Scientist: What is the target?

Colleague: It is an Hpt domain-containing protein from Pseudotabrizicola, possibly just one domain of it, and the binder is a nanobody.

Scientist: And the site?

Colleague: It is a helical surface mixing hydrophobic, polar and charged side chains. Every structure and binding effect we discuss is computed, not measured.

Scientist: Here are the sequences, numbered sequentially along each chain rather than by an antibody scheme.

Target: MIDWQIANDLKQAIGPEVFEEVVTVFFQETDSTLNRLLGATTADAMKSELHFMKGSALNLGFSDLAQICQRLESRAEAGESDLPLAQVKTIYSASQDEFSRRRAEMIA

Starting nanobody: QVQLVESGGGLVQAGGSLRLSCAASGFSIEDGFVYWYRQAPGKEREWVAAIFSRFGITEYADSVKGRFTISRDNAKNTVYLQMNSLKPEDTAVYYCYVLGEGPYWGQGTQVTVSA

Predicted structure:
Amino acid sequence: MIDWQIANDLKQAIGPEVFEEVVTVFFQETDSTLNRLLGATTADAMKSELHFMKGSALNLGFSDLAQICQRLESRAEAGESDLPLAQVKTIYSASQDEFSRRRAEMIA
Amino acid sequence: QVQLVESGGGLVQAGGSLRLSCAASGFSIEDGFVYWYRQAPGKEREWVAAIFSRFGITEYADSVKGRFTISRDNAKNTVYLQMNSLKPEDTAVYYCYVLGEGPYWGQGTQVTVSA
Repeated sequence: MIDWQIANDLKQAIGPEVFEEVVTVFFQETDSTLNRLLGATTADAMKSELHFMKGSALNLGFSDLAQICQRLESRAEAGESDLPLAQVKTIYSASQDEFSRRRAEMIA
Repeated sequence: QVQLVESGGGLVQAGGSLRLSCAASGFSIEDGFVYWYRQAPGKEREWVAAIFSRFGITEYADSVKGRFTISRDNAKNTVYLQMNSLKPEDTAVYYCYVLGEGPYWGQGTQVTVSA
């Protein structure tokens, strides 16, 4: 679910304090984006929200989330609006759980 | 394929200003994370500034806070670094960087600040 090399490389590059701020903002904004995505009714709106979520996910190493966002973004770009958006929520929730568990273990 | 092209470097006297540009293709700066790094001769590459996503969140290294401003122009798919009150210590090759599906670096642009 998570590419931890990407997440750790980011933390090393920008430092732990800035990294924690980025992670906090990522969760807040992804929660908001997911809510808008699940309420979207047009392919253009879905494309926009999926594209944003994909970009954020790639930077944090949320690889499975990025992959589903990319696949659904491509379909929305082709004009499809009947998309299985609940899959995005499922993958995001599982990825959040993995991230939280791994982080808690490293702190202990 | 992602390509990043930096421009706007040059020679400037201490206290002066420069604006760097990072033009991107194959990557949307509107929805991605874009970083500036720099590398002085004989030193390791260091992070300078970042702009995070459409939310307009910007972060800076302590050494440049208050002097440098990162910004973007989504229509041109370009990120800028406005560098004010330049010091000789700011002399370096400046790189833009995006992660995407792999690490992507530009070729760099030289900034030289004379005393």

What does p.Phe33Leu do in CDR1?

Colleague: Predicted binding is reduced. The binder's Phe33 rests against target Val22 and Asn59, but with leucine the complex has no reliable arrangement. A smaller, nonaromatic side chain may fill that space poorly.

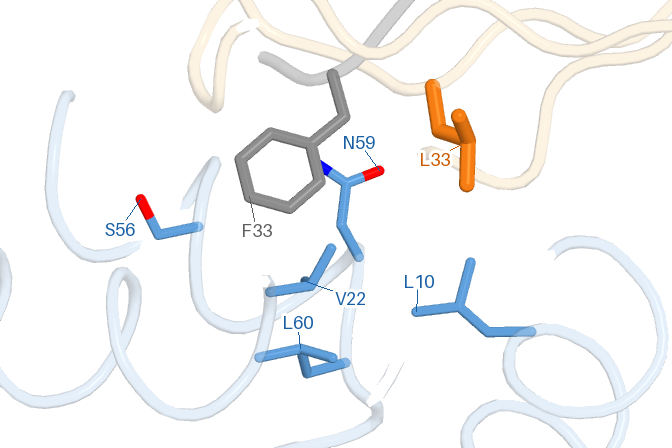
The p.Phe33Leu substitution near target Val22 and Asn59, with the old side chain gray, the new one orange and target residues blue. Each close-up shows one of several predicted models, with close polar atoms joined by dashes; the discussion ignores those that don't recur across predictions.

Scientist: What about p.Phe33Ile?

Colleague: It is computed to be unfavorable too. Isoleucine branches closer to the backbone, and again no dependable pose emerges. Hydrophobicity alone seems insufficient here, so the starting design stays.

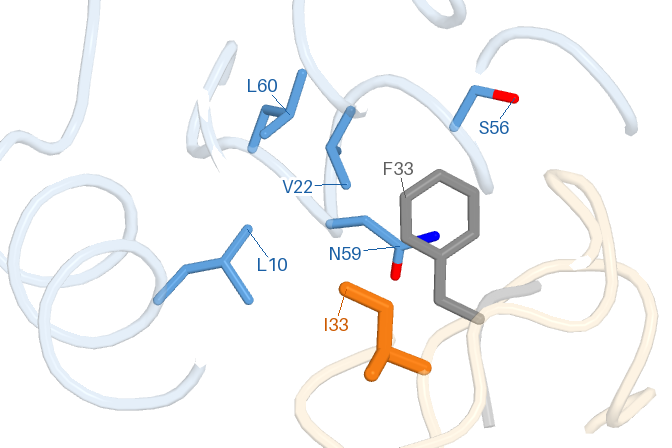
The p.Phe33Ile substitution near target Val22, Ser56 and Asn59.

Scientist: And p.Phe33Trp?

Colleague: It is expected to enhance affinity greatly. Tryptophan keeps target Val22 and Asn59 and also reaches Ser56 and Leu60, probably because its broader ring fills the space better. In CDR2, binder Ser53 gains a hydrogen bond to target Glu29, and binder Arg54 a salt bridge with target Glu49. This becomes the best design so far, and the next mutant builds on it.

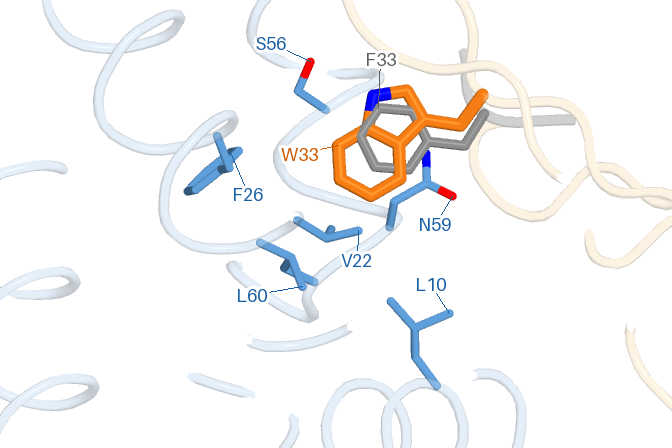
The p.Phe33Trp substitution among target Val22, Ser56, Asn59 and Leu60.

Scientist: How does p.Leu99Ala fare in CDR3?

Colleague: Predicted binding is reduced. Leucine lies against target Asn59, whereas alanine only grazes it, and binder Tyr35 loses its hydrogen bond to that asparagine. Leucine's bulk may support this cluster.

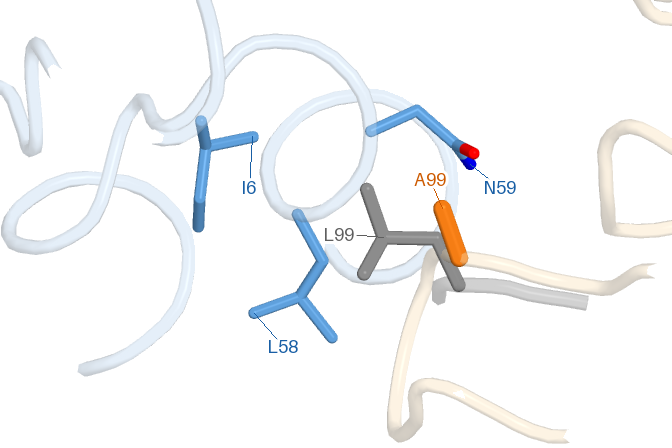
The p.Leu99Ala substitution near target Ile6, Leu58 and Asn59.

Scientist: What happens with p.Glu59Asn in CDR2?

Colleague: It is computed to be strongly unfavorable. Binder Glu59 touches target Val18 and Glu21, while asparagine keeps only Val18. Binder Ser53 also loses its bond to target Glu29. Those losses may outweigh both the relief of like charges and new contacts elsewhere, including a salt bridge from binder Glu101 to target Lys54.

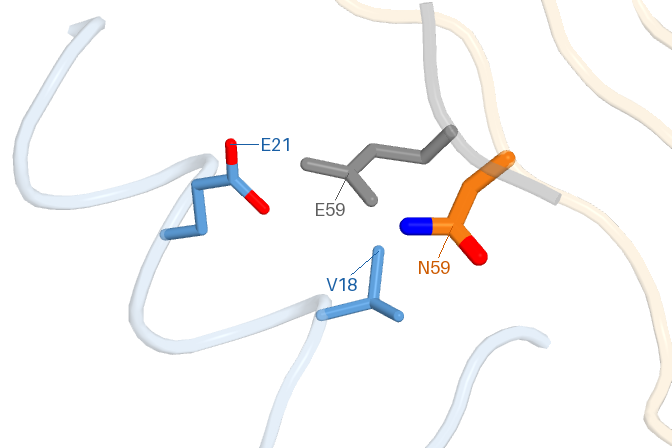
The p.Glu59Asn substitution beside target Val18 and Glu21.

Scientist: And p.Asp31Gly + p.Phe55Tyr, spanning CDR1 and CDR2?

Colleague: Predicted binding is sharply reduced, with no trustworthy pose. Beforehand, binder Asp31 leans on target Phe52, and binder Phe55 skims target Glu29. One substitution removes a side chain and the other adds a hydroxyl, but this mutant cannot separate their effects.

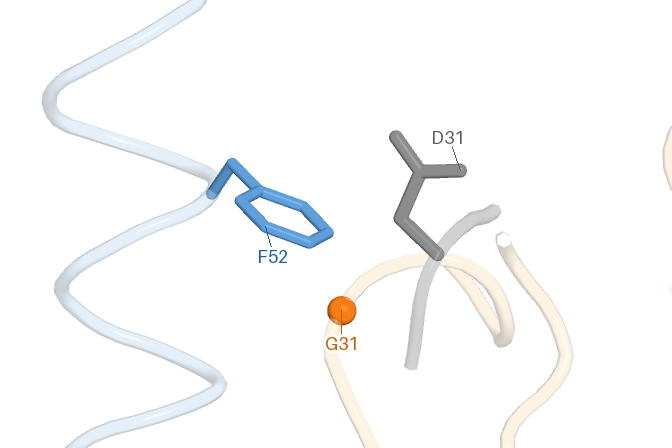
The p.Asp31Gly substitution beside target Phe52.

Scientist: What of p.Asp31Val + p.Phe52Leu, in the same loops?

Colleague: The pair is expected to reduce affinity greatly. Valine contacts target His51 instead of target Phe52. The binder's own Phe52 covers target Val22 and Val25, whereas leucine merely brushes Val25 and Glu29. Binder Trp33 also loses target Ser56. Poorer hydrophobic packing is plausible, though either substitution could be responsible.

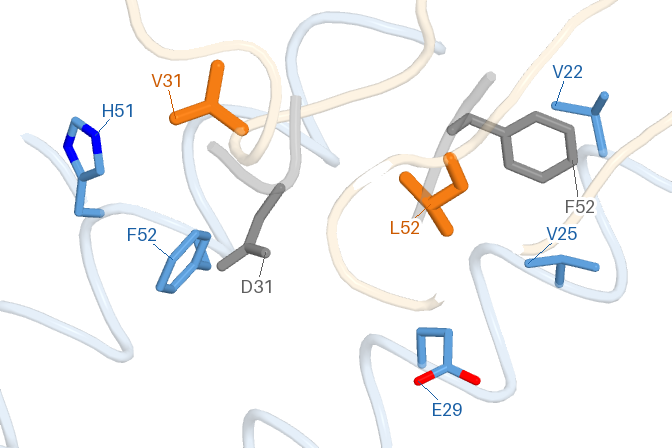
The p.Asp31Val + p.Phe52Leu substitutions near target Val22, Val25, His51 and Phe52.

Scientist: How about p.Glu101Ser in CDR3?

Colleague: It is computed to be unfavorable. Glutamate lightly touches target His51 and Lys54, and serine only grazes target Leu58. Attraction to the lysine may be lost, but such faint contacts explain little.

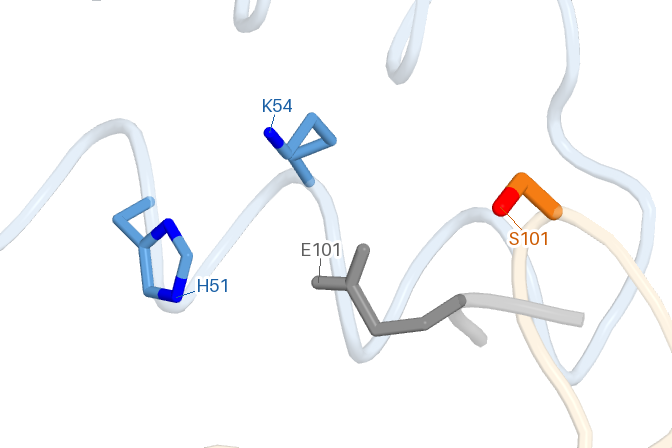
The p.Glu101Ser substitution near target His51 and Lys54.

Scientist: What does p.Trp33Phe + p.Phe55Tyr do?

Colleague: Predicted binding falls steeply, and no reliable pose remains. The tryptophan that spans target Val22, Ser56, Asn59 and Leu60 is gone, and that reversal alone would restore the much poorer starting design. That design still has a defined interface, however, so suspicion also falls on the tyrosine, which replaces a ring at the edge of target Glu29.

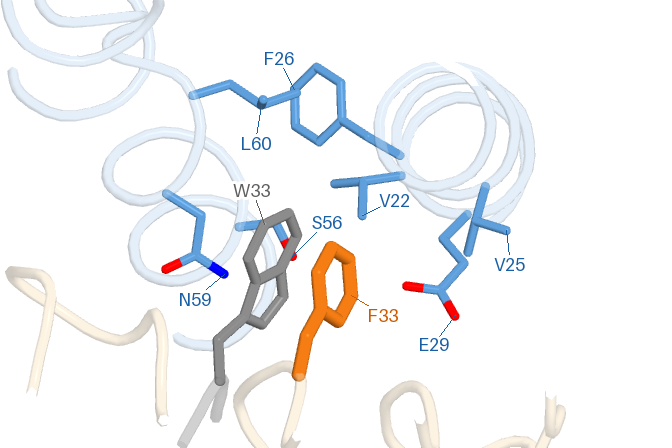
The p.Trp33Phe substitution among target Val22, Ser56, Asn59 and Leu60.

Scientist: And p.Trp33Gly alone?

Colleague: It is computed to be highly unfavorable, again without a dependable pose. Glycine offers nothing to replace the ring's packing. Of the residues tried here, the large aromatic seems to fit best.

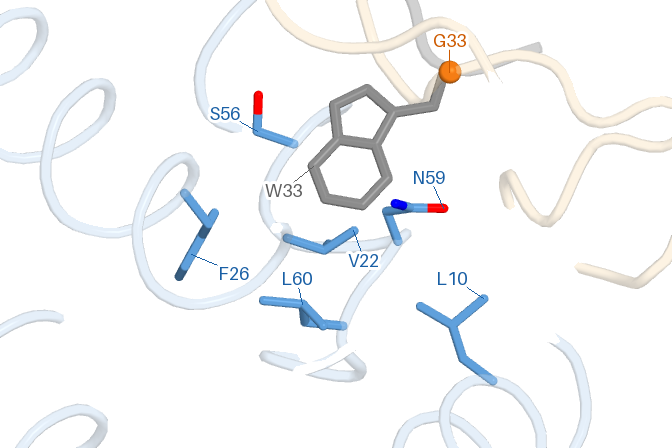
The p.Trp33Gly substitution among target Val22, Phe26, Asn59 and Leu60.

Scientist: What about p.Ser53Tyr + p.Gly100Ser, in CDR2 and CDR3?

Colleague: Predicted binding is greatly reduced. Binder Ser53 hydrogen-bonds to target Glu29, while tyrosine finds no lasting contact. Position 100 stays marginal, near target Leu58 and Asn59, and binder Phe55 gains packing against target Val25 and Phe26. The lost hydrogen bond may matter, but neither substitution is tested alone.

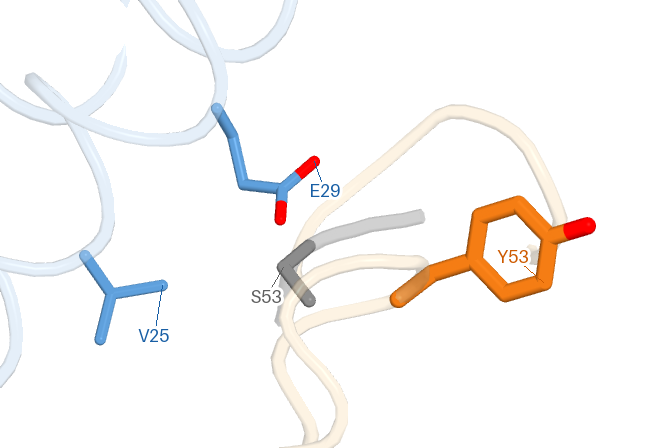
The p.Ser53Tyr substitution near target Val25 and Glu29.

Scientist: How does p.Ile57Arg fare in CDR2?

Colleague: It is expected to enhance affinity. Arginine preserves isoleucine's packing against target Val25 and adds a salt bridge with target Glu21. Its long hydrocarbon stem and positive tip seem suited to a valine beside an acid. With Trp33 and Arg57, this is now the best design so far.

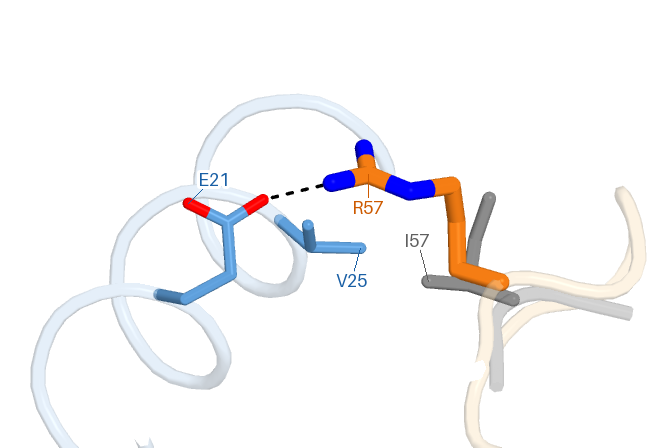
The p.Ile57Arg substitution beside target Glu21 and Val25.

Scientist: And p.Ser53Ala + p.Arg54Ser in that loop?

Colleague: Together they are computed to be strongly unfavorable. Alanine cannot make the serine's hydrogen bond to target Glu29. At position 54, serine still touches target Phe52 but loses arginine's salt bridge with target Glu49 and its backbone bond to Glu29. Binder Phe55 packs more widely, while binder Trp33 and Phe52 lose contacts. The loop's polar anchoring probably suffers, though the blame cannot be divided.

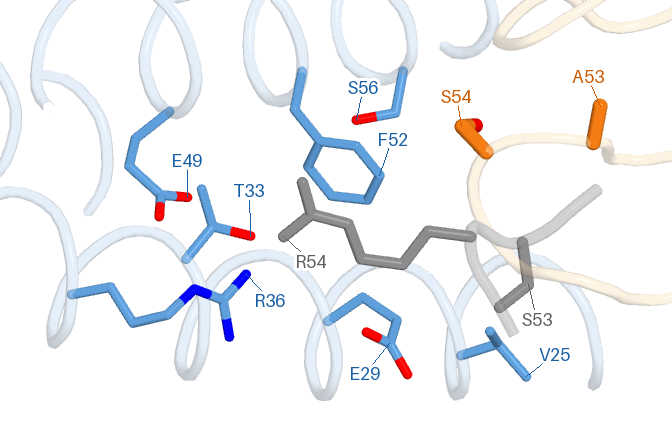
The p.Ser53Ala + p.Arg54Ser substitutions near target Glu29, Arg36, Glu49 and Phe52.

Scientist: What does p.Arg54Asn do by itself?

Colleague: Predicted binding is greatly reduced. Asparagine keeps target Phe52 and hydrogen-bonds to target Ser56, but gives up the links to Glu49 and Glu29. Binder Trp33, Trp47 and Phe52 also lose some packing. Arginine's reach and charge appear worth its proximity to the positive target Arg36.

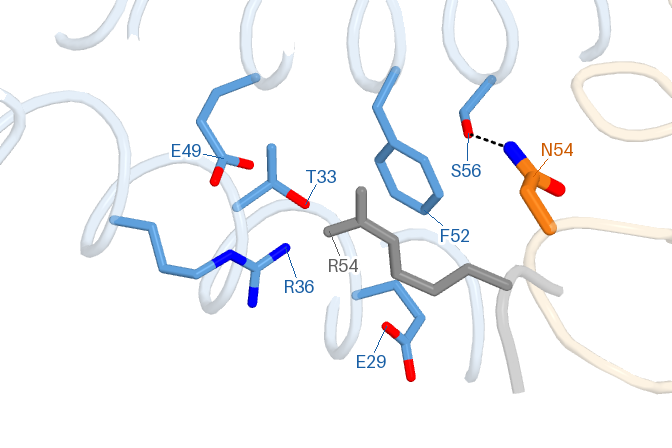
The p.Arg54Asn substitution near target Glu29, Glu49, Phe52 and Ser56.

Scientist: What about p.Gly100Asp + p.Pro103Ser in CDR3?

Colleague: Predicted binding is improved. Glycine skims target Gly55, Leu58 and Asn59, aspartate skims only Leu58, and neither residue at position 103 makes steady contact. Binder Leu99 gains a backbone hydrogen bond to target Asn59, although binder Trp33 loses target Phe26. The loop may settle differently, but neither substitution can take sole credit. Both join the best design so far.

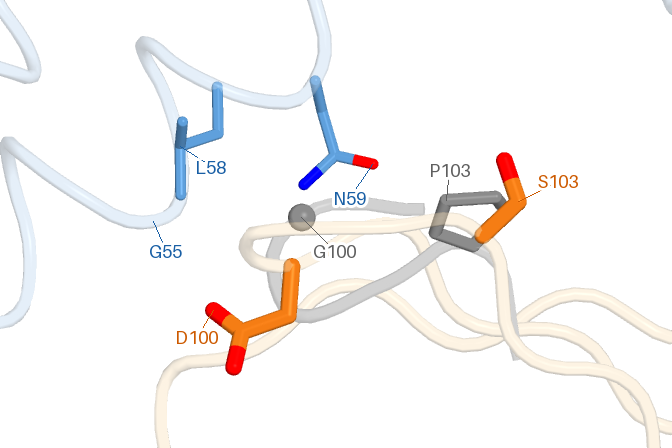
The p.Gly100Asp + p.Pro103Ser substitutions, shown with target Gly55, Leu58 and Asn59.

Scientist: And p.Arg54Gly in CDR2?

Colleague: It is expected to reduce affinity substantially. The salt bridge with target Glu49 disappears, contact with target Phe52 becomes faint, and binder Phe52 loses target Val25. Like serine and asparagine, glycine lacks the long, positive side chain this position seems to need.

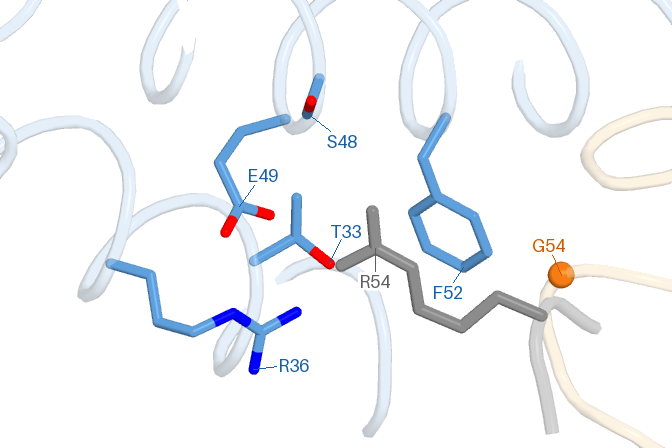
The p.Arg54Gly substitution near target Arg36, Glu49 and Phe52.

Scientist: How does p.Asp100Glu compare in CDR3?

Colleague: Predicted binding is essentially unchanged. Either acid just brushes target Leu58, while binder Leu99 trades its backbone bond to target Asn59 for packing against target Ile6. That bond therefore may not be decisive, and Asp100 stays.

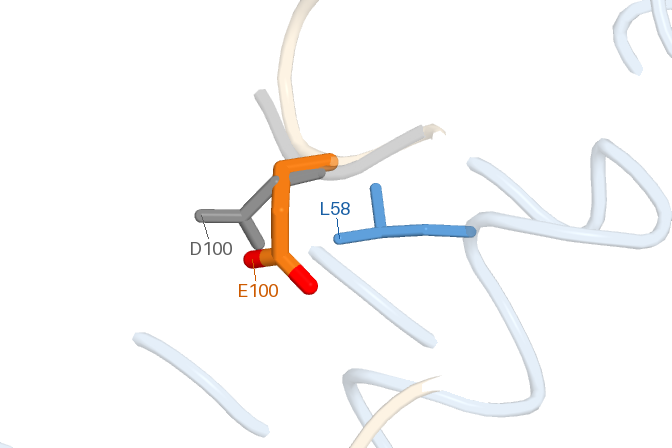
The p.Asp100Glu substitution beside target Leu58.

Scientist: Which design is best overall?

Colleague: The one carrying p.Phe33Trp + p.Ile57Arg + p.Gly100Asp + p.Pro103Ser. Its predicted binding is greatly improved over the start, and its interface is modelled with confidence.

Final nanobody: QVQLVESGGGLVQAGGSLRLSCAASGFSIEDGWVYWYRQAPGKEREWVAAIFSRFGRTEYADSVKGRFTISRDNAKNTVYLQMNSLKPEDTAVYYCYVLDEGSYWGQGTQVTVSA

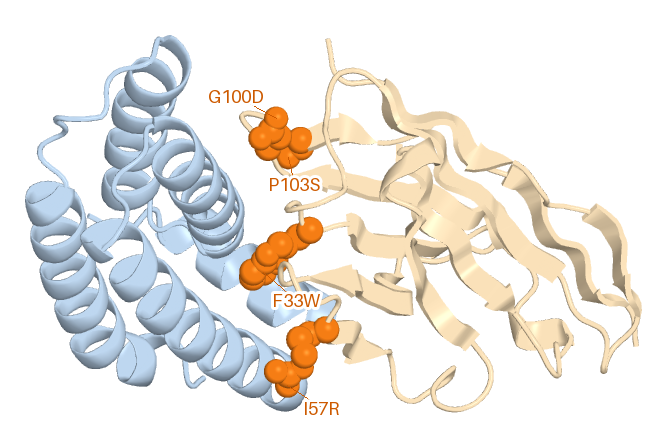
The whole final complex, with the target pale blue, the binder pale orange and side chains that differ from the start as orange spheres.

Scientist: So what does this target want from a binder?

Colleague: The predictions favor a large aromatic at binder position 33, with tryptophan covering target Val22, Ser56, Asn59 and Leu60. They favor arginines at 54 and 57, pairing with target Glu49 and Glu21 while packing against target Phe52 and Val25. Binder Leu99 and Tyr35 hold target Asn59, and binder Ser53 offers a small hydrogen-bond donor to target Glu29. Binder Phe52 and the framework's Tyr37 and Trp47 cover further hydrophobic surface, though their individual contributions are untested. In CDR3, either acid serves at 100 alongside Ser103, and glutamate, which finally hydrogen-bonds to target Gln70, is preferred to serine at 101.

The predictions argue against shrinking binder positions 33, 54 or 99, and cast doubt on tyrosine at 55. They also warn against removing a charge simply because a like charge is nearby, since binder Glu59 and Arg54 both outperform the neutral replacements tried.